# Fitting a minibinder to a loop and helix of a DUF306 protein

The binder covers a small patch on a DUF306 domain-containing protein from Roseobacteraceae: a loop bearing arginines, alanine, cysteine and proline, and the helix that follows, which presents leucine, alanine and histidine.

Target sequence: MRGLILAGLLSALVPGAWAGMTLHPENARWVLQSMGGASVDFDASLDLTTPGTVNGKAPCNSFGGKVEGAWPDLSFGPLRMTRRACPELAQEHAFVMALQQVTQAELRDDQLVLRDAAGGELVFSPAP

The starting design is a helical minibinder of 64 residues: SELEEVEEELRFYANEMKFFAEAIKEGIESGKLSDEQIGQVIKIYLEAEKNYEKYLELYKELLQ

On the target, the loop stretch runs from R83 to P87, and the helix supplies L89, A90, Q91 and H93. Every edit is to the binder, and each trial is compared with the working design, the best one up to that point. All structures and effects on binding here are computed predictions, not measurements.

## Facing the target helix

Trial 1 is F20->H + Q40->R. In the binder's first helix, F20 rests against target L89 and H93; in its second, Q40 meets target A90. The predicted effect on affinity is strongly detrimental, and the variant cannot be placed reliably. Histidine may be too polar to cover the leucine, but the arginine could also be responsible.

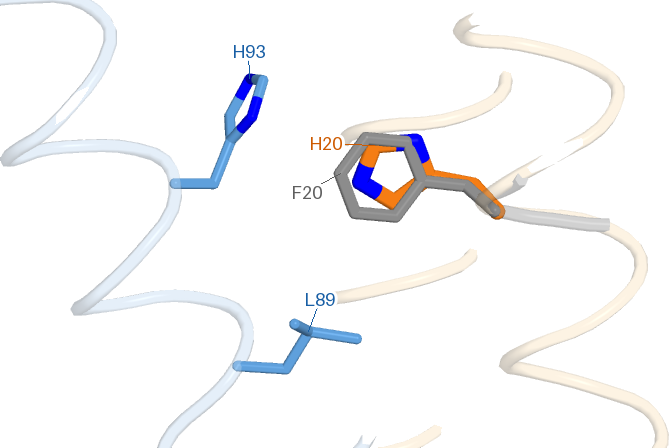
F20->H laid onto the earlier pose, with the old side chain gray, the new one orange and target L89 and H93 blue. Only one of the repeated predictions is pictured each time, with dashes for its possible hydrogen bonds; the text follows the consensus of the predictions, so the two can differ.

Trial 2 is I44->F + E49->K, both in the second helix. I44 contacts target A90 and H93, while E49 has no lasting partner on the target. Modelled binding shows a large loss relative to the working design. No dependable arrangement emerges; a phenyl ring may crowd the target helix, though the charge reversal is not tested separately.

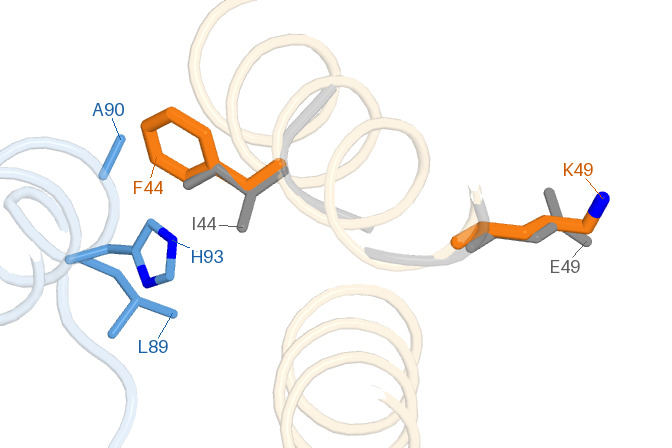
I44->F + E49->K laid onto the earlier pose, with target L89, A90 and H93.

Trial 3 makes I44->S alone, again replacing the side chain against target A90 and H93. Should it be adopted, the target is expected to be held far more weakly. The binder's placement becomes uncertain, probably because small, polar serine cannot supply isoleucine's nonpolar surface.

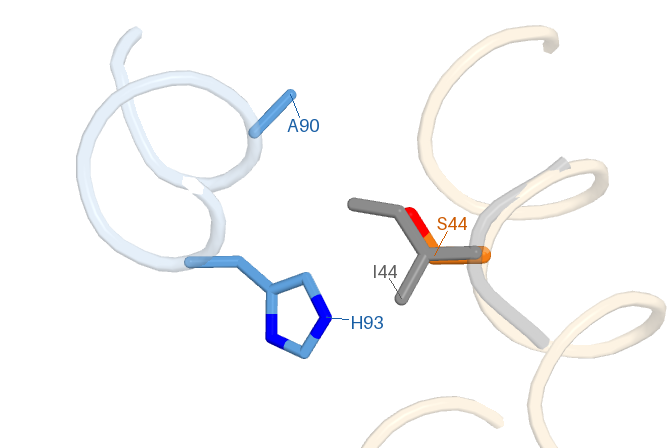
I44->S superimposed on the earlier pose beside target A90 and H93.

Trial 4, F20->R + V41->I, changes residues that both lie against target L89, with F20 also reaching H93. The computed effect on affinity is severely detrimental, so the starting design stays. No trustworthy complex is available to inspect. A charge beside leucine is a plausible cost, as is the extra bulk at binder position 41.

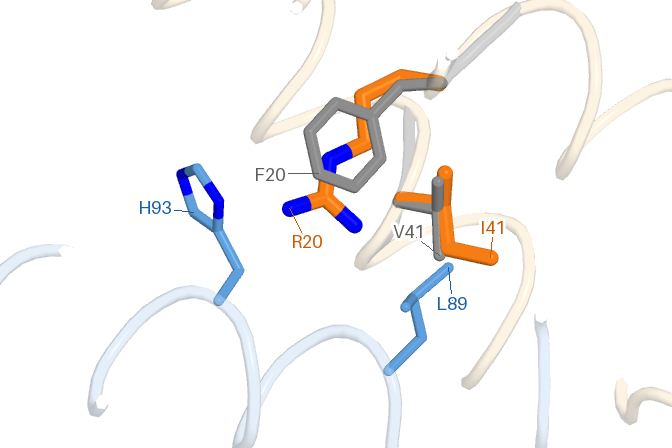
F20->R + V41->I laid onto the earlier pose, with target L89 and H93.

Trial 5 is N15->D + F20->Y. N15 only grazes target R83, and F20 covers target L89 and H93. The result for predicted binding is a gain, and both edits enter the working design. Y20 keeps a ring on L89 and hydrogen-bonds to H93. D15 still only grazes R83, though its negative charge may attract the arginine. This trial cannot divide the credit between them.

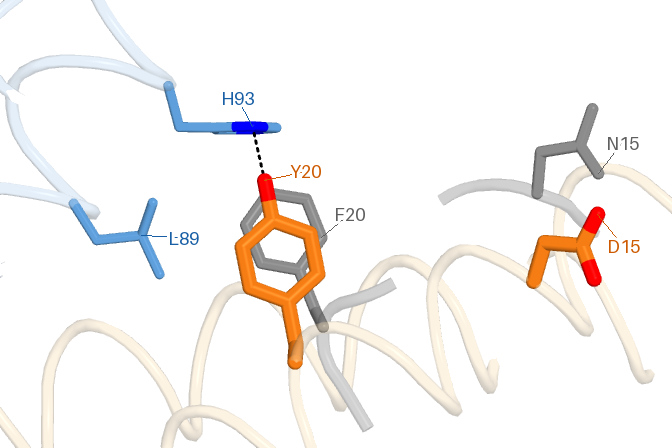
N15->D + F20->Y, with target L89 and H93.

## Along the target loop

Trial 6 is F19->W, in the first helix, where the working design's phenylalanine lies against target R83, R84 and L89. With this edit, the target is predicted to be held more weakly. W19 keeps the arginines but loses L89, although binder Y20 gains packing against target H93 and binder L33 against target C86. The larger indole probably fits less well between loop and helix.

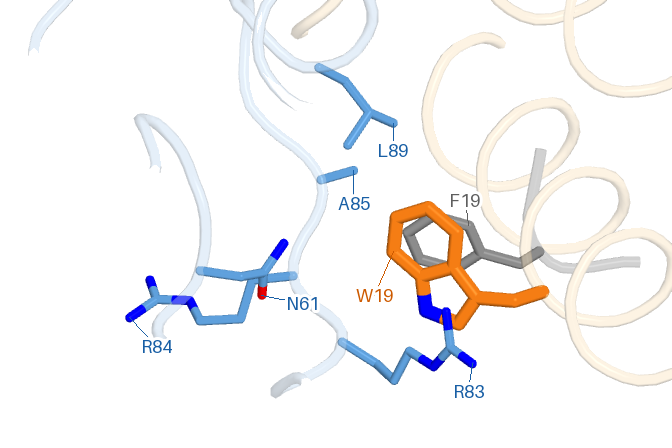
F19->W among target N61, R83, R84, A85 and L89.

Trial 7 is L33->Q + Q37->D. L33, in the binder's loop, leans on target P87, while Q37, in the second helix, hydrogen-bonds to that proline's backbone. The expected effect on affinity is very detrimental, and the binding geometry is unresolved. Either edit could matter: glutamine is more polar than leucine, and aspartate cannot donate a hydrogen bond to a backbone carbonyl.

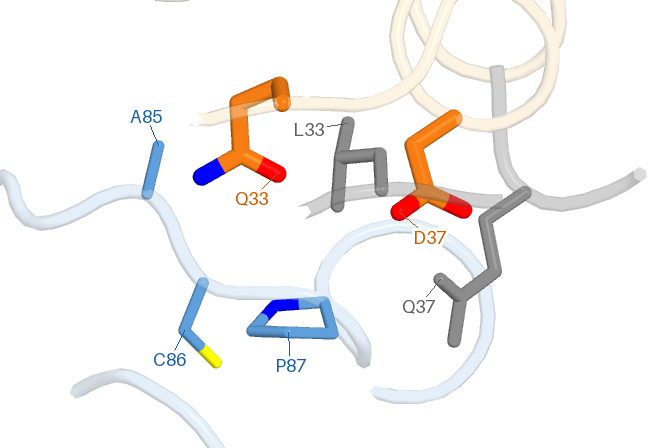
L33->Q + Q37->D, with target A85, C86 and P87.

Trial 8, L33->F, changes only the leucine touching target P87. Computed binding shows a large gain over the working design, and F33 is carried forward. The ring extends across target A85, C86 and P87. A broad, flat face likely suits these small nonpolar residues, and aromatic rings often stack well against proline.

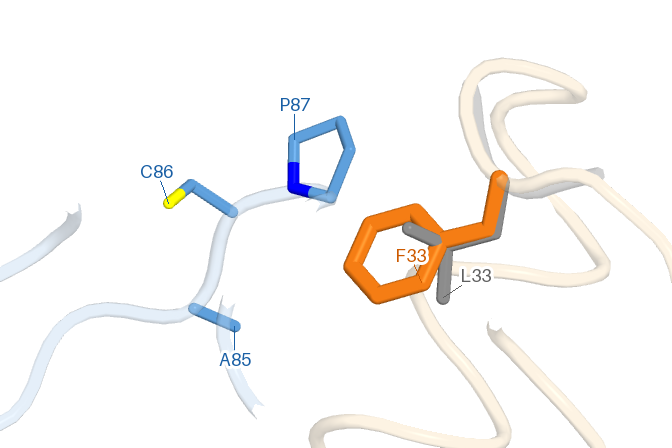
L33->F beside target A85, C86 and P87.

Trial 9 is E26->Q, at a first-helix glutamate that just brushes target A85. Should it be adopted, the target is expected to be held about equally tightly, so E26 stays. Glutamine makes the same marginal contact, suggesting that the negative charge is dispensable here.

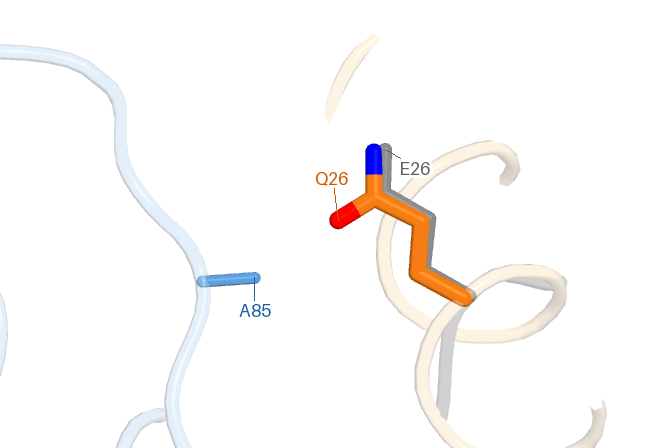
E26->Q near target A85.

Trial 10, F33->R, replaces the ring spanning target A85, C86 and P87. The predicted effect on affinity is strongly detrimental. Arginine still contacts A85 and C86 and adds a hydrogen bond to the A85 backbone, but it leaves P87. The new bond apparently cannot make up for lost nonpolar cover on the proline.

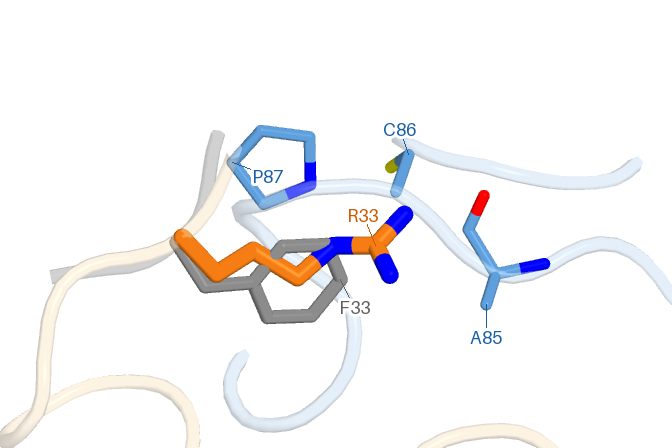
F33->R with target A85, C86 and P87.

Trial 11, E26->L, returns to the glutamate at the edge of target A85. Modelled binding falls far below that of the working design, with no reliable placement. So faint an original contact does not explain this. Since glutamine is tolerated, the position may need a polar side chain.

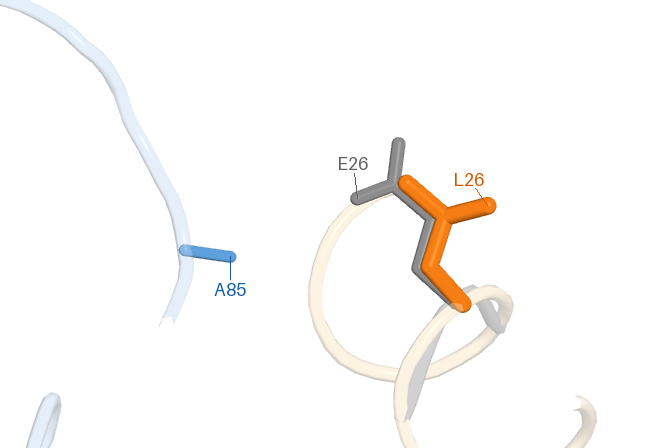
E26->L laid onto the earlier pose near target A85.

## Where the target's loop and helix meet

Trial 12 is F19->Y, adding a hydroxyl to the ring against target R83, R84 and L89. Essentially no effect on affinity is expected, and F19 stays. Tyrosine keeps the arginines and hydrogen-bonds to target N61 and the R84 backbone, while binder D15 gains a backbone hydrogen bond with R83. The L89 contact disappears, however. That loss, or the cost of stripping water from polar groups, may cancel the new bonds.

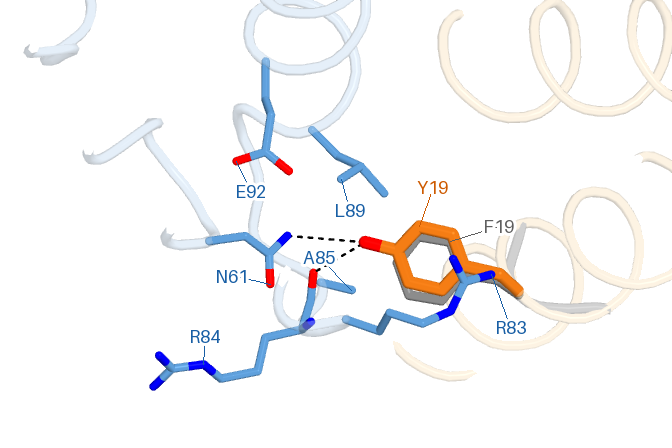
F19->Y among target N61, R83, R84, A85, L89 and E92.

Trial 13, F19->L, swaps the same ring on target R83, R84 and L89 for an aliphatic side chain. If it is adopted, the predicted hold on the target is far weaker. Leucine reaches only R83, and binder E16 loses its salt bridge to that arginine, though binder Y20 gains packing on target H93. Leucine seems to lack the reach to bridge loop and helix.

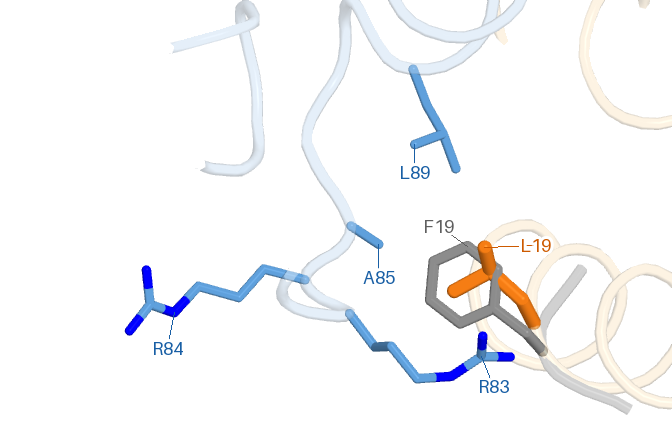
F19->L with target R83, R84, A85 and L89.

Trial 14 is I44->T, at the isoleucine against target A90 and H93. The result for computed binding is a loss relative to the working design. Threonine retains only H93; binder Q40 also loses target A90, and binder Q37 loses its hydrogen bond to target P87. Together with the serine result, this suggests that isoleucine's nonpolar bulk helps seat the second helix.

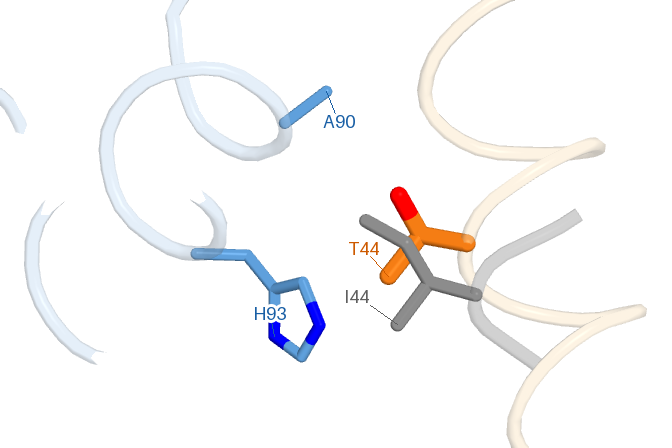
I44->T beside target A90 and H93.

## Across the whole patch

Trial 15 is E16->R + F33->E. E16 forms a salt bridge with target R83, and F33 covers target A85, C86 and P87. The modelled effect on affinity is severely detrimental. The binder sits differently, with R16 hydrogen-bonding to the side chain and backbone of target N27, and E33 touching and hydrogen-bonding to target W18. Repulsion from R83 and loss of the ring may both disfavor the original site.

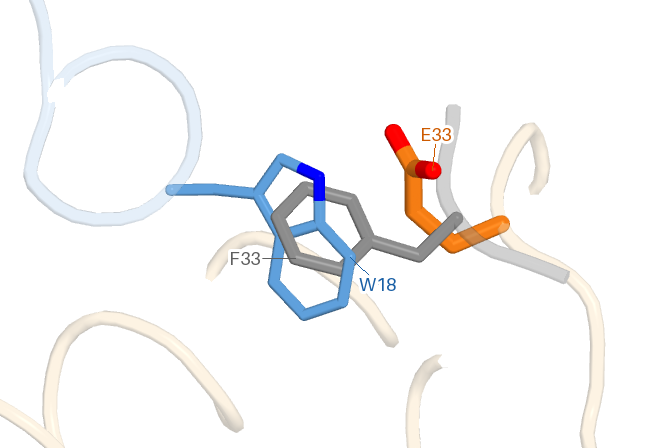
F33->E with target W18, the old binder laid onto the new pose.

Trial 16 combines F19->Y + I44->T, replacing the ring on target R83, R84 and L89 and the isoleucine on target A90 and H93. Predicted binding shows a large loss. Y19 and binder D15 make the hydrogen bonds of trial 12, and Y19 keeps all of F19's contacts, but the losses of trial 14 recur. Threonine is the likelier culprit given the single edits, although the contacts do not explain why the pair fares worse.

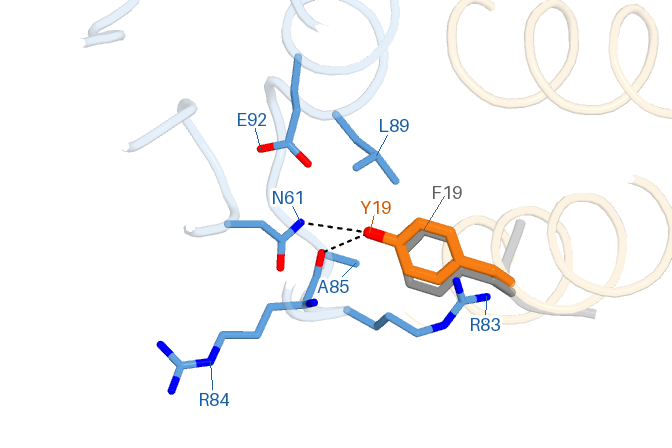
F19->Y in the combined variant, with target N61, R83, R84, A85, L89 and E92.

Trial 17 is Y20->H + Q37->F. Y20 touches target L89 and hydrogen-bonds to H93; Q37 lies against target P87 and bonds to its backbone. Should these edits be adopted, the target is expected to be held much more weakly. No clear docking emerges. Phenylalanine cannot make glutamine's hydrogen bond, and histidine offers less nonpolar surface, but neither edit is isolated.

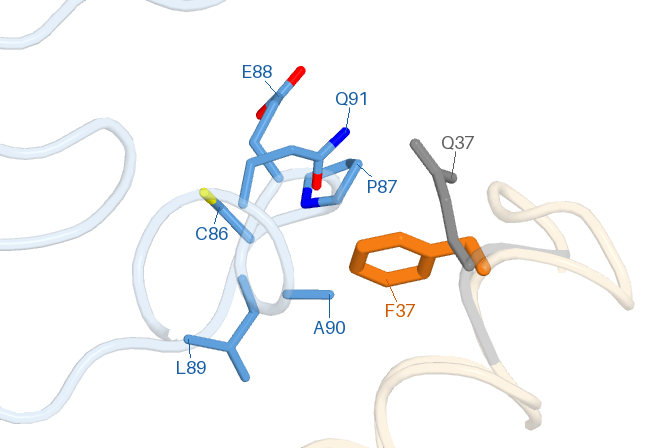
Q37->F laid onto the earlier pose, with target C86 through Q91.

Trial 18 is E9->D + Y20->F. E9 has no persistent target contact, while Y20 meets target L89 and hydrogen-bonds to H93. No appreciable effect on affinity is predicted, and the working design stays. D9 remains without a steady partner, and F20 rests against L89 and H93. Unless D9 compensates, the tyrosine's hydrogen bond seems to add little in this background, a caution against crediting it for trial 5.

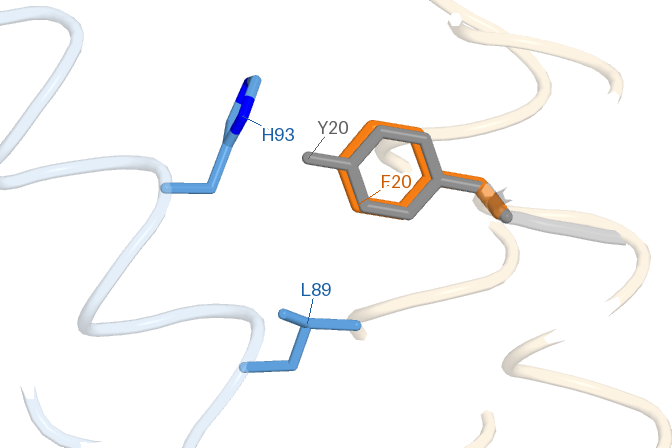
Y20->F beside target L89 and H93.

## The assembled interface

The best design overall carries N15->D + F20->Y + L33->F. It is predicted to bind far better than the starting design, and its interface is modelled with confidence.

Final sequence: SELEEVEEELRFYADEMKFYAEAIKEGIESGKFSDEQIGQVIKIYLEAEKNYEKYLELYKELLQ

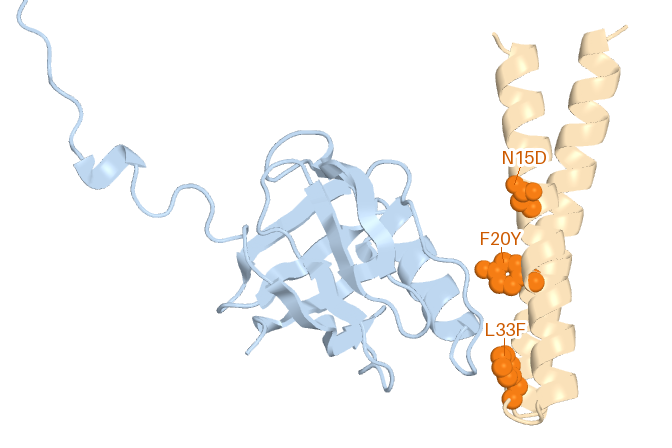
The whole final complex, with the target pale blue, the binder pale orange and the side chains changed from the start as orange spheres.

The predictions favor aromatic cover across the target's loop and helix. The clearest gain comes from phenylalanine at binder position 33, over target A85, C86 and P87. Binder position 19 suits phenylalanine, or tyrosine when I44 is kept, against target R83 and R84. Either ring serves at position 20, against target L89 and H93, and position 44 prefers isoleucine, against target A90 and H93.

Around this core, the favored design keeps binder E16 paired with target R83, binder Q37 bonded to the target P87 backbone, and binder Q40 and V41 against the target helix. It also carries D15, though none of these positions is tested alone. Binder position 26 appears to want a polar residue, charged or not.

In the binder, the predictions argue against charge at 33, leucine or tryptophan at 19, small polar residues at 44 and leucine at 26. Extra hydrogen bonds bring no predicted gain here when they come at the expense of well-fitted nonpolar contact.